Researcher: This site asks a binder to satisfy an exposed strand edge and cover a hydrophobic patch bordered by charged and polar side chains. The target is a putative bacterial GNAT-family acetyltransferase, and the design is a 75-residue minibinder.

The target sequence is MSYCIKCNVLDEKIYLNLHGKCQFAIYPEDDVKIGIESHLFDVVLYHDDLAIGMARIVGDNRLVFFIKDFMILPEYRGQKLSYLIMASLLKYIRQNGCEQAYIGLMATKGYERFYEKFGFIRRPNKDLGSGMVMFNEK

The starting binder is NNQKNVLVLKIDIFEDGTKKVALKSNDPKDDELVKEAAQEMEEELNKSLKMTISEIFYIVYQILKEFEKKRQKLQ

Predicted structure:
Amino acid sequence: MSYCIKCNVLDEKIYLNLHGKCQFAIYPEDDVKIGIESHLFDVVLYHDDLAIGMARIVGDNRLVFFIKDFMILPEYRGQKLSYLIMASLLKYIRQNGCEQAYIGLMATKGYERFYEKFGFIRRPNKDLGSGMVMFNEK
Amino acid sequence: NNQKNVLVLKIDIFEDGTKKVALKSNDPKDDELVKEAAQEMEEELNKSLKMTISEIFYIVYQILKEFEKKRQKLQ
């Protein structure tokens, strides 16, 4: 058996498959295609030929990087595989971002300590307010 | 991206517990460091044929961190 990380190989089929298996909300395929074309970077984790994890980065490629869709299939969690995904994301950001570039994400509930190991700051705190999200309606 | 510069890490784990490592970087200046990192990973991973998946990927992660430290010195 083999494990493989590949960068910039994400497509809509991998995206939709992983989101479905991880029980996240899905977008229509055409919207996923547009989103992938516009993001900065992606990572896909494989076990043999099966895509088992992903993450991607959106932003301006210099001042701001936002990590989205960081996931691993449940049966592959707890094996340090997420560390490889994060290492690849942070490598990309270090190569392209300026000093003190903003790196943001919204942690899935229960995974905050994982991100703190890499230096992410949990909010809200004494000095920083909450993260905020909103969902567009047409 | 528009170039061949893609980081690829592949770890083959055989039934007898031996492992093979392939690593490629998205920067040609990394070629010697990538070769050294892959060789080090393969050597460390084959010191035991009875590693858990978690043990394997902890070692890989540590060696990748050292690889990045060495790359910074080249810049």
């Amino acid at each position: 058996m083999s494990y493989c990380i590949k960068c910039n190989v994400l497509d809509e089929k991998i995206y939709l498959n992983l989101h479905g298996k991880c029980q996240f909300a899905i977008y229509p395929e055409d919207d996923v295609k547009i989103g992938i074309e516009s993001h900065l970077f992606d990572v896909v984790l494989y076990h043999d030929d099966l895509a088992i994890g992903m993450a991607r980065i959106v932003g301006d490629n210099r001042l701001v990087f936002f990590i989205k869709d960081f996931m691993i299939l449940p049966e592959y969690r707890g094996q340090k595989l997420s560390y490889l995904i994060m290492a690849s994301l942070l490598k990309y950001i270090r190569q392209n971002g300026c000093e003190q570039a903003y790196i943001g994400l919204m942690a899935t509930k229960g995974y905050e300590r994982f991100y703190e190991k890499f230096g992410f700051i949990r909010r809200p705190n004494k000095d920083l307010g909450s993260g905020m999200v909103m969902f567009n309606e047409k | 991206n528009n170039q061949k510069n893609v980081l690829v890490l592949k770890i083959d784990i055989f039934e007898d517990g031996t492992k093979k490592v392939a690593l490629k970087s998205n920067d040609p200046k990394d070629d010697e460091l990538v070769k050294e990192a892959a060789q080090e990973m393969e050597e460390e991973l084959n010191k035991s044929l009875k590693m858990t998946i978690s043990e394997i990927f902890y070692i890989v992660y540590q060696i990748l961190k050292e690889f990045e430290k060495k790359r910074q010195k080249l810049q």

How do they meet?

Modeller: All structures and binding effects here come from computation rather than measurement. The binder's first strand pairs with the target backbone, joining Leu9, Ile11 and Ile13 to target Ile5, Tyr3 and Met1. Its second helix lays Phe57 and Tyr61 across the patch. Each mutant is compared with the parent, the best design so far, and only improvements carry forward.

Researcher: Does Asn1Ile compromise binding relative to the parent?

Modeller: No, it's predicted to roughly match it. Asn1, at the binder's tip, grazes target Asn8, while isoleucine finds no lasting partner. Binder Val6 also leaves target Cys7, apparently at little cost.

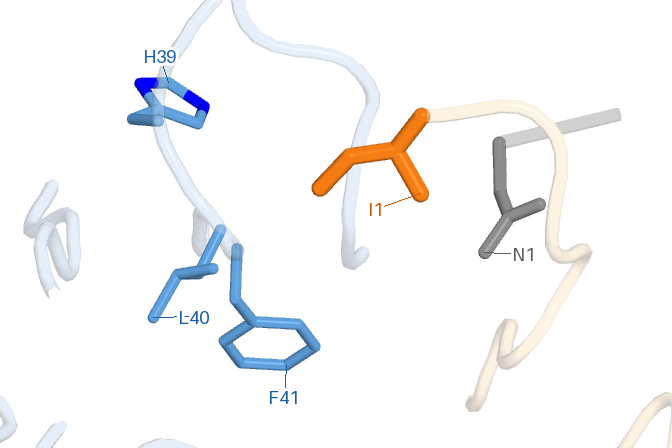
Asn1Ile, with the old binder laid onto the new pose, shows the old side chain in gray, the new in orange, and target His39, Leu40 and Phe41 in blue. The close-ups each come from a single predicted structure, whose polar contacts are dashed; only those that persist from model to model count as bonds in the text.

Researcher: Give a verdict on Lys10Ala+Phe57Val: tighter, looser, or the same?

Modeller: Far looser, by prediction. In the parent, strand residue Lys10 rests against target Cys4, and Phe57 spans target Tyr3, Lys80, Leu81 and Leu84. The mutant cannot be placed reliably. Valine probably cannot fill the ring's space, but either substitution could be responsible.

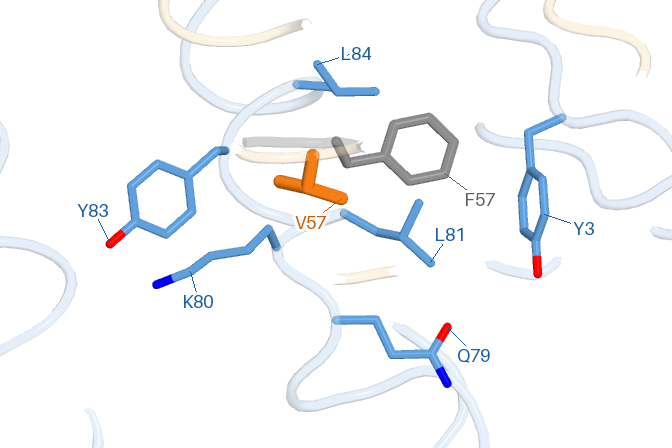
Phe57Val is laid onto the earlier pose beside target Tyr3, Gln79, Lys80, Leu81, Tyr83 and Leu84.

Researcher: Can I order Ile11Val+Asn26Phe without worrying about losing binding?

Modeller: No, predicted binding drops sharply. Binder Ile11 pairs with the backbone of target Tyr3, while loop residue Asn26 has no regular partner. No dependable complex emerges, so the fault could lie with trimming the strand side chain, adding a greasy ring to the loop, or both.

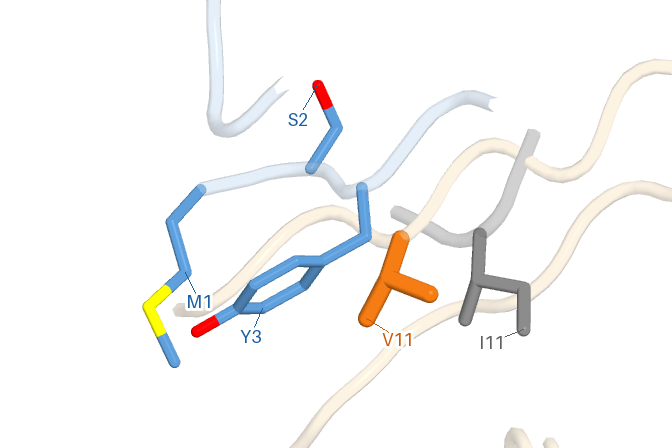
Ile11Val is laid onto the earlier pose beside target Met1, Ser2 and Tyr3.

Researcher: Does Asp12Leu compromise binding?

Modeller: Yes, severely, in the prediction. Asp12, on the binder's pairing strand, only brushes target Met1 and Ser2, yet with leucine the binding arrangement becomes uncertain. Such light contacts don't explain the loss, though a polar side chain may suit the serine hydroxyl and nearby chain end.

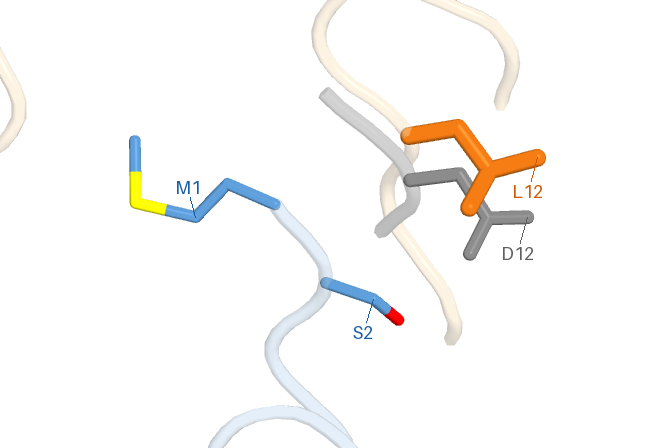
Asp12Leu is shown with target Met1 and Ser2.

Researcher: Is Leu9Met+Gln72Lys tighter, looser, or the same?

Modeller: About the same, as modelled. Methionine, also hydrophobic, keeps leucine's backbone bond to target Ile5 and its packing against Leu84. On the binder's second helix, Gln72 skims target Arg94, and lysine puts a like charge beside it, with no evident net penalty for the pair.

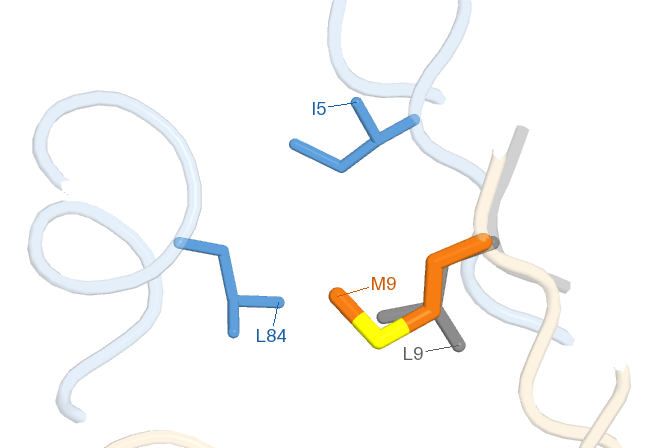
Leu9Met is shown with target Ile5 and Leu84.

Researcher: Can I order Gln39Lys without losing binding?

Modeller: Yes, binding is expected to hold steady. This position lies on the binder's first helix, where neither side chain consistently reaches the target.

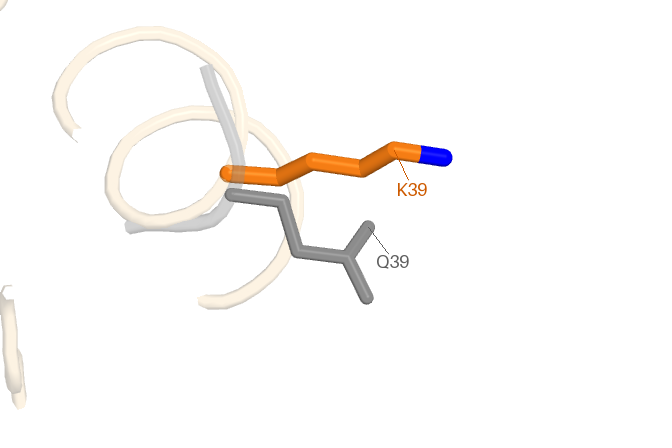
Gln39Lys is shown with no target residue close enough to draw.

Researcher: Does Glu68Gln compromise binding?

Modeller: No, it's computed to be about level with the parent. Glu68, on the binder's second helix, lightly touches target Lys91. Neutral glutamine lies against that lysine and hydrogen-bonds to the backbone of target Ala87. Binder Lys4 gains contact with target Asn8, but Val6 and Ile53 lose target Cys7 and Tyr3, respectively. The changes may cancel out.

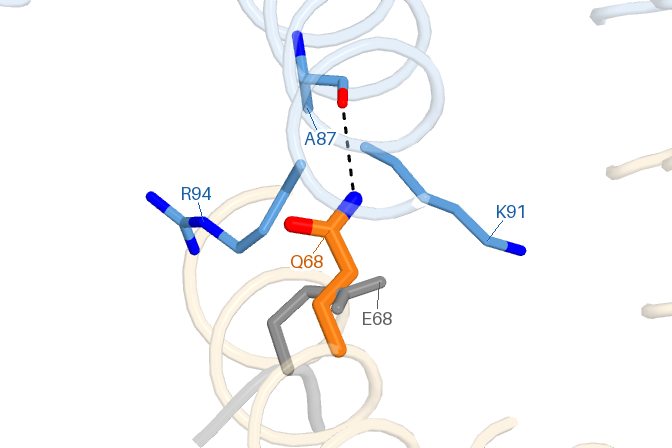
Glu68Gln is shown with target Ala87, Lys91 and Arg94.

Researcher: What's the verdict on Val6Ala?

Modeller: Tighter, by prediction, so it becomes the parent. In the loop before the binder's first strand, valine presses against target Cys7, whereas alanine just grazes Cys7 and Asn8. Reduced contact doesn't explain a gain, though a smaller, unbranched residue may let the loop settle more easily.

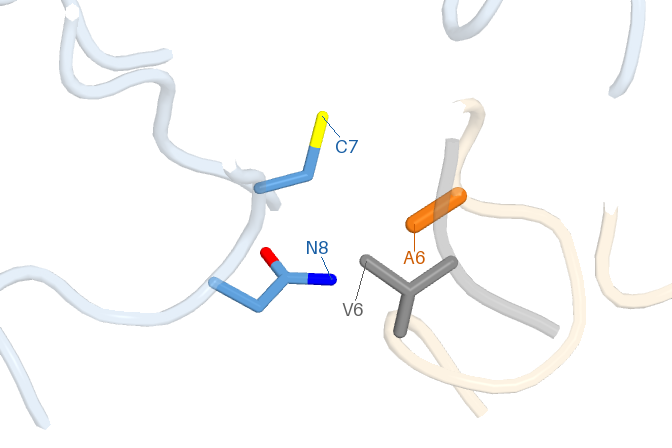
Val6Ala is shown with target Cys7 and Asn8.

Researcher: Can I add Glu68Arg without worrying about binding?

Modeller: No, binding is predicted to drop. The parent's glutamate sits at the fringe of target Lys91 and Arg94, and the mutant has no trustworthy placement. Since neutral glutamine is tolerated, the likelier problem is a bulky positive group facing positive neighbours, rather than loss of the acid.

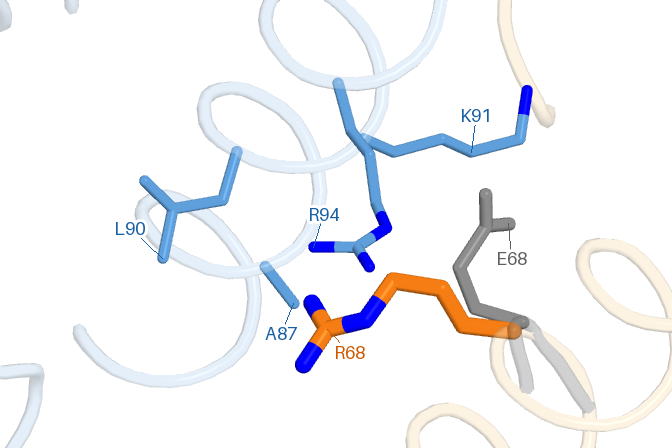
Glu68Arg is shown with target Ala87, Leu90, Lys91 and Arg94.

Researcher: Does Ala6Gly+Ile13Val compromise binding relative to the parent?

Modeller: Yes, modelled binding weakens. Binder position 6 stays in light contact, with target Cys7 and Phe41 instead of Cys7 and Asn8. On the strand, Val13 keeps the backbone bond and packing with target Met1 but loses isoleucine's reach to Tyr3. That gap or glycine's flexibility could matter, and neither is isolated.

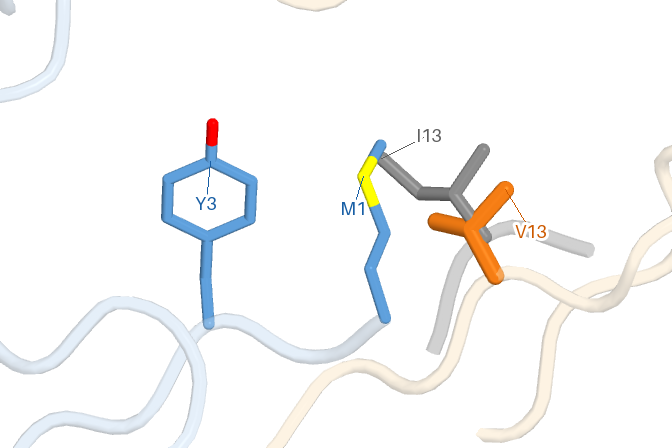
Ile13Val is shown with target Met1 and Tyr3.

Researcher: Give a verdict on Val8Asp+Ile53Lys: tighter, looser, or the same?

Modeller: Far tighter in the prediction, and both substitutions join the parent. On the binder's strand, Val8 hardly reaches target Ile5, whereas aspartate lies against target Lys6 and hydrogen-bonds to the Cys7 backbone. On the second helix, Lys53 keeps isoleucine's contacts with target Tyr3 and Gln79, adds Met1, and hydrogen-bonds to Tyr3. Binder Leu9 shifts its packing from target Leu84 to Ile5, and binder Phe57 gains target Gln79. Aspartate plausibly suits its positive neighbour, while lysine offers a greasy stem with a polar tip, but neither can take sole credit.

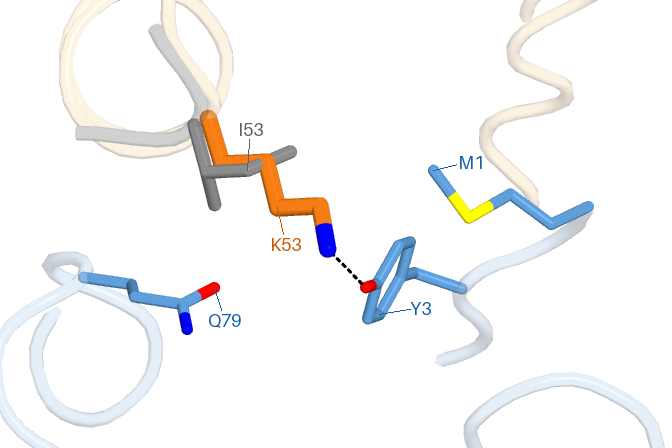
Ile53Lys is shown with target Met1, Tyr3 and Gln79.

Researcher: Can I order Ile11Val+Phe57Val and expect to keep binding?

Modeller: No, computed binding falls steeply. The parent's Ile11 pairs with target Tyr3, and its Phe57 covers target Tyr3, Gln79, Lys80, Leu81 and Leu84. The mutant's contacts are unresolved. Shrinking both side chains may hollow out the centre of the interface.

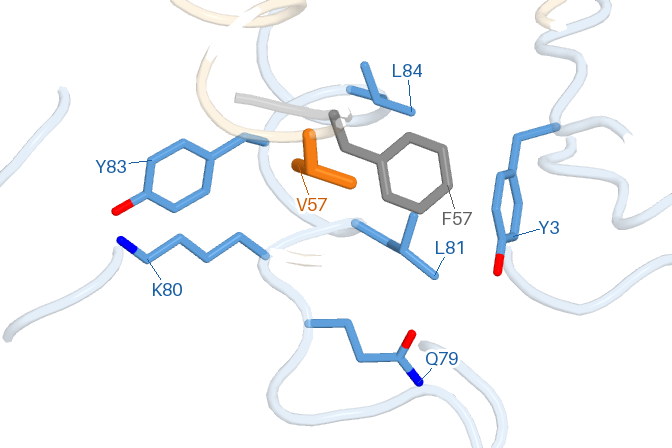
Phe57Val is shown with target Tyr3, Gln79, Lys80, Leu81, Tyr83 and Leu84.

Researcher: Does Asn5Gly compromise binding?

Modeller: No, it's a predicted improvement, and it carries forward. Asn5 in the binder's opening loop has no stable target contact, while glycine brushes target Lys91, Tyr92 and Gln95. Binder Lys4 gains hydrogen bonds with target Gln95 and Asn96, and binder Arg71 bonds to Gln95 too. Glycine's backbone freedom may let the loop approach that target helix.

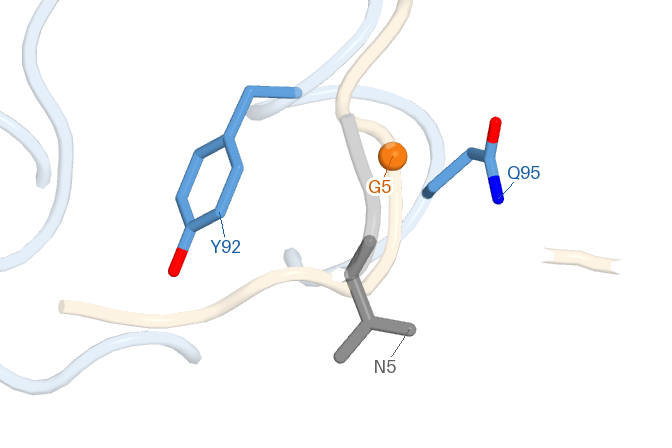
Asn5Gly is shown with target Tyr92 and Gln95, with the old binder laid onto the new pose.

Researcher: And Ile11Val alone: tighter, looser, or the same?

Modeller: Looser, as computed. The backbone bond to target Tyr3 survives, but binder Phe57 loses target Gln79, and binder Arg71 loses its bond to target Gln95. Isoleucine's extra carbon may help position the helix against the strand. This substitution could therefore contribute to the losses in both double mutants containing it.

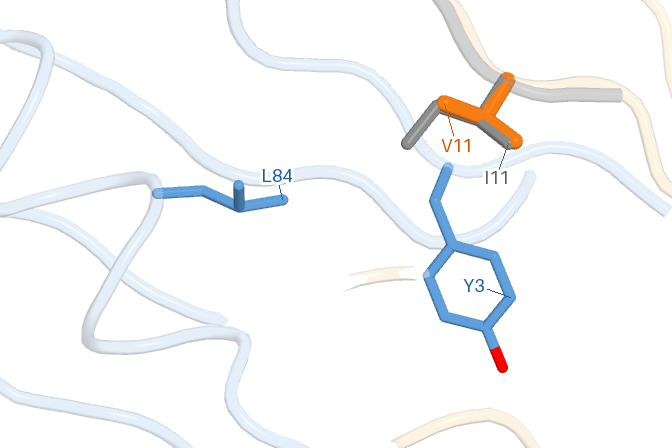
Ile11Val is shown with target Tyr3 and Leu84.

Researcher: Can I order Gly5Thr+Asp8Ile without losing binding?

Modeller: No, a large drop is predicted. The parent's Gly5 skirts target Lys91, Tyr92 and Gln95, and its Asp8 bonds to the target Cys7 backbone. The mutant yields no convincing arrangement. Threonine may restrict the loop, and isoleucine's side chain cannot hydrogen-bond, but their shares are unknown.

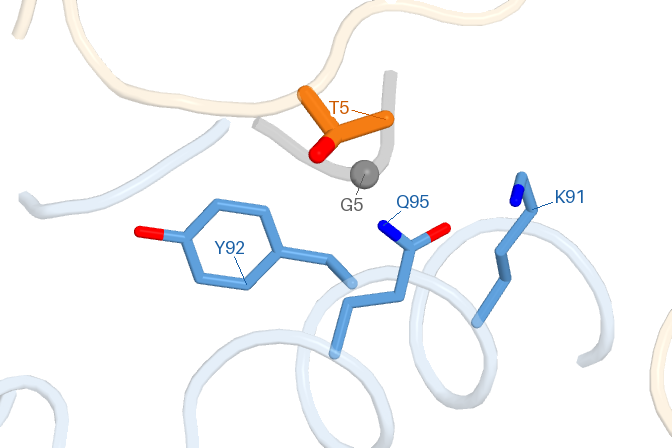
Gly5Thr is laid onto the earlier pose beside target Lys91, Tyr92 and Gln95.

Researcher: Does Ala6Gln compromise binding?

Modeller: Yes, it's predicted to bind less well. Both residues rest against target Cys7. Binder Gly5 gains a backbone hydrogen bond to target Gln95, but binder Lys4 and Arg71 lose their bonds to that residue. The larger side chain may shift the loop, consistent with alanine also outranking valine.

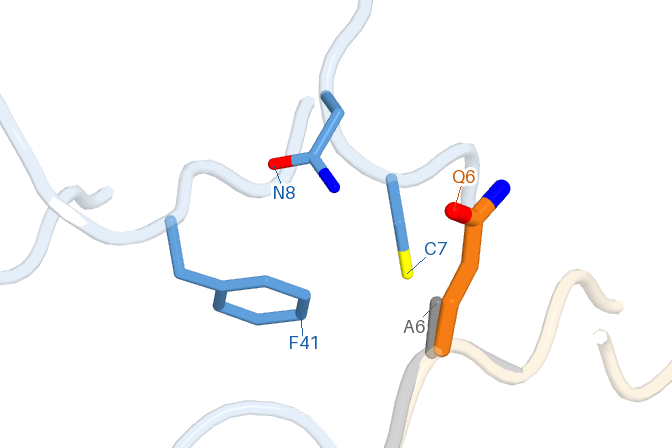
Ala6Gln is shown with target Cys7, Asn8 and Phe41.

Researcher: Which design ranks highest overall?

Modeller: Asn5Gly+Val6Ala+Val8Asp+Ile53Lys, which has a confidently modelled interface and far better predicted binding than the start.

Its sequence is NNQKGALDLKIDIFEDGTKKVALKSNDPKDDELVKEAAQEMEEELNKSLKMTKSEIFYIVYQILKEFEKKRQKLQ

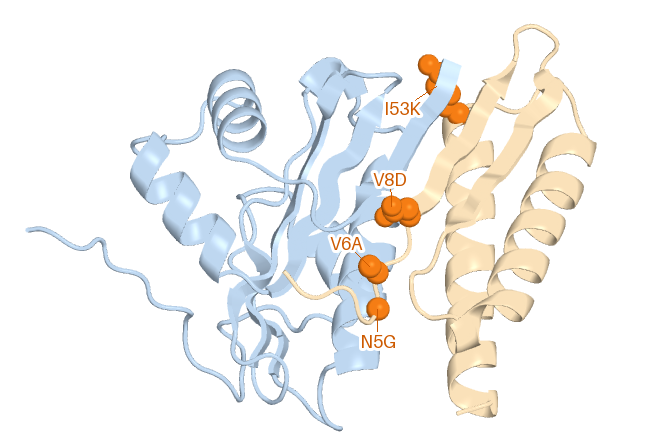
The whole final complex shows the target in pale blue and the binder in pale orange, with side chains that differ from the start as orange spheres.

Researcher: What does this target want from a binder?

Modeller: The predictions favor a strand paired through binder positions 9, 11 and 13, with leucine or methionine at 9, isoleucine at 11 and probably 13, and Asp12, which hydrogen-bonds to target Ser2 in the final design. Alongside it, the binder's aromatic Phe57 and Tyr61 cover the patch around target Tyr83 and Leu84, though neither ring's contribution is isolated.

At the edges, they favor binder Asp8 and Lys53 as a pair, offering hydrogen bonds to target Cys7 and Tyr3, and small loop residues, Gly5 and Ala6. They argue against trimming the binder's central hydrophobic side chains, putting leucine at 12, adding bulk at 6, or pointing arginine from 68 toward target Lys91 and Arg94.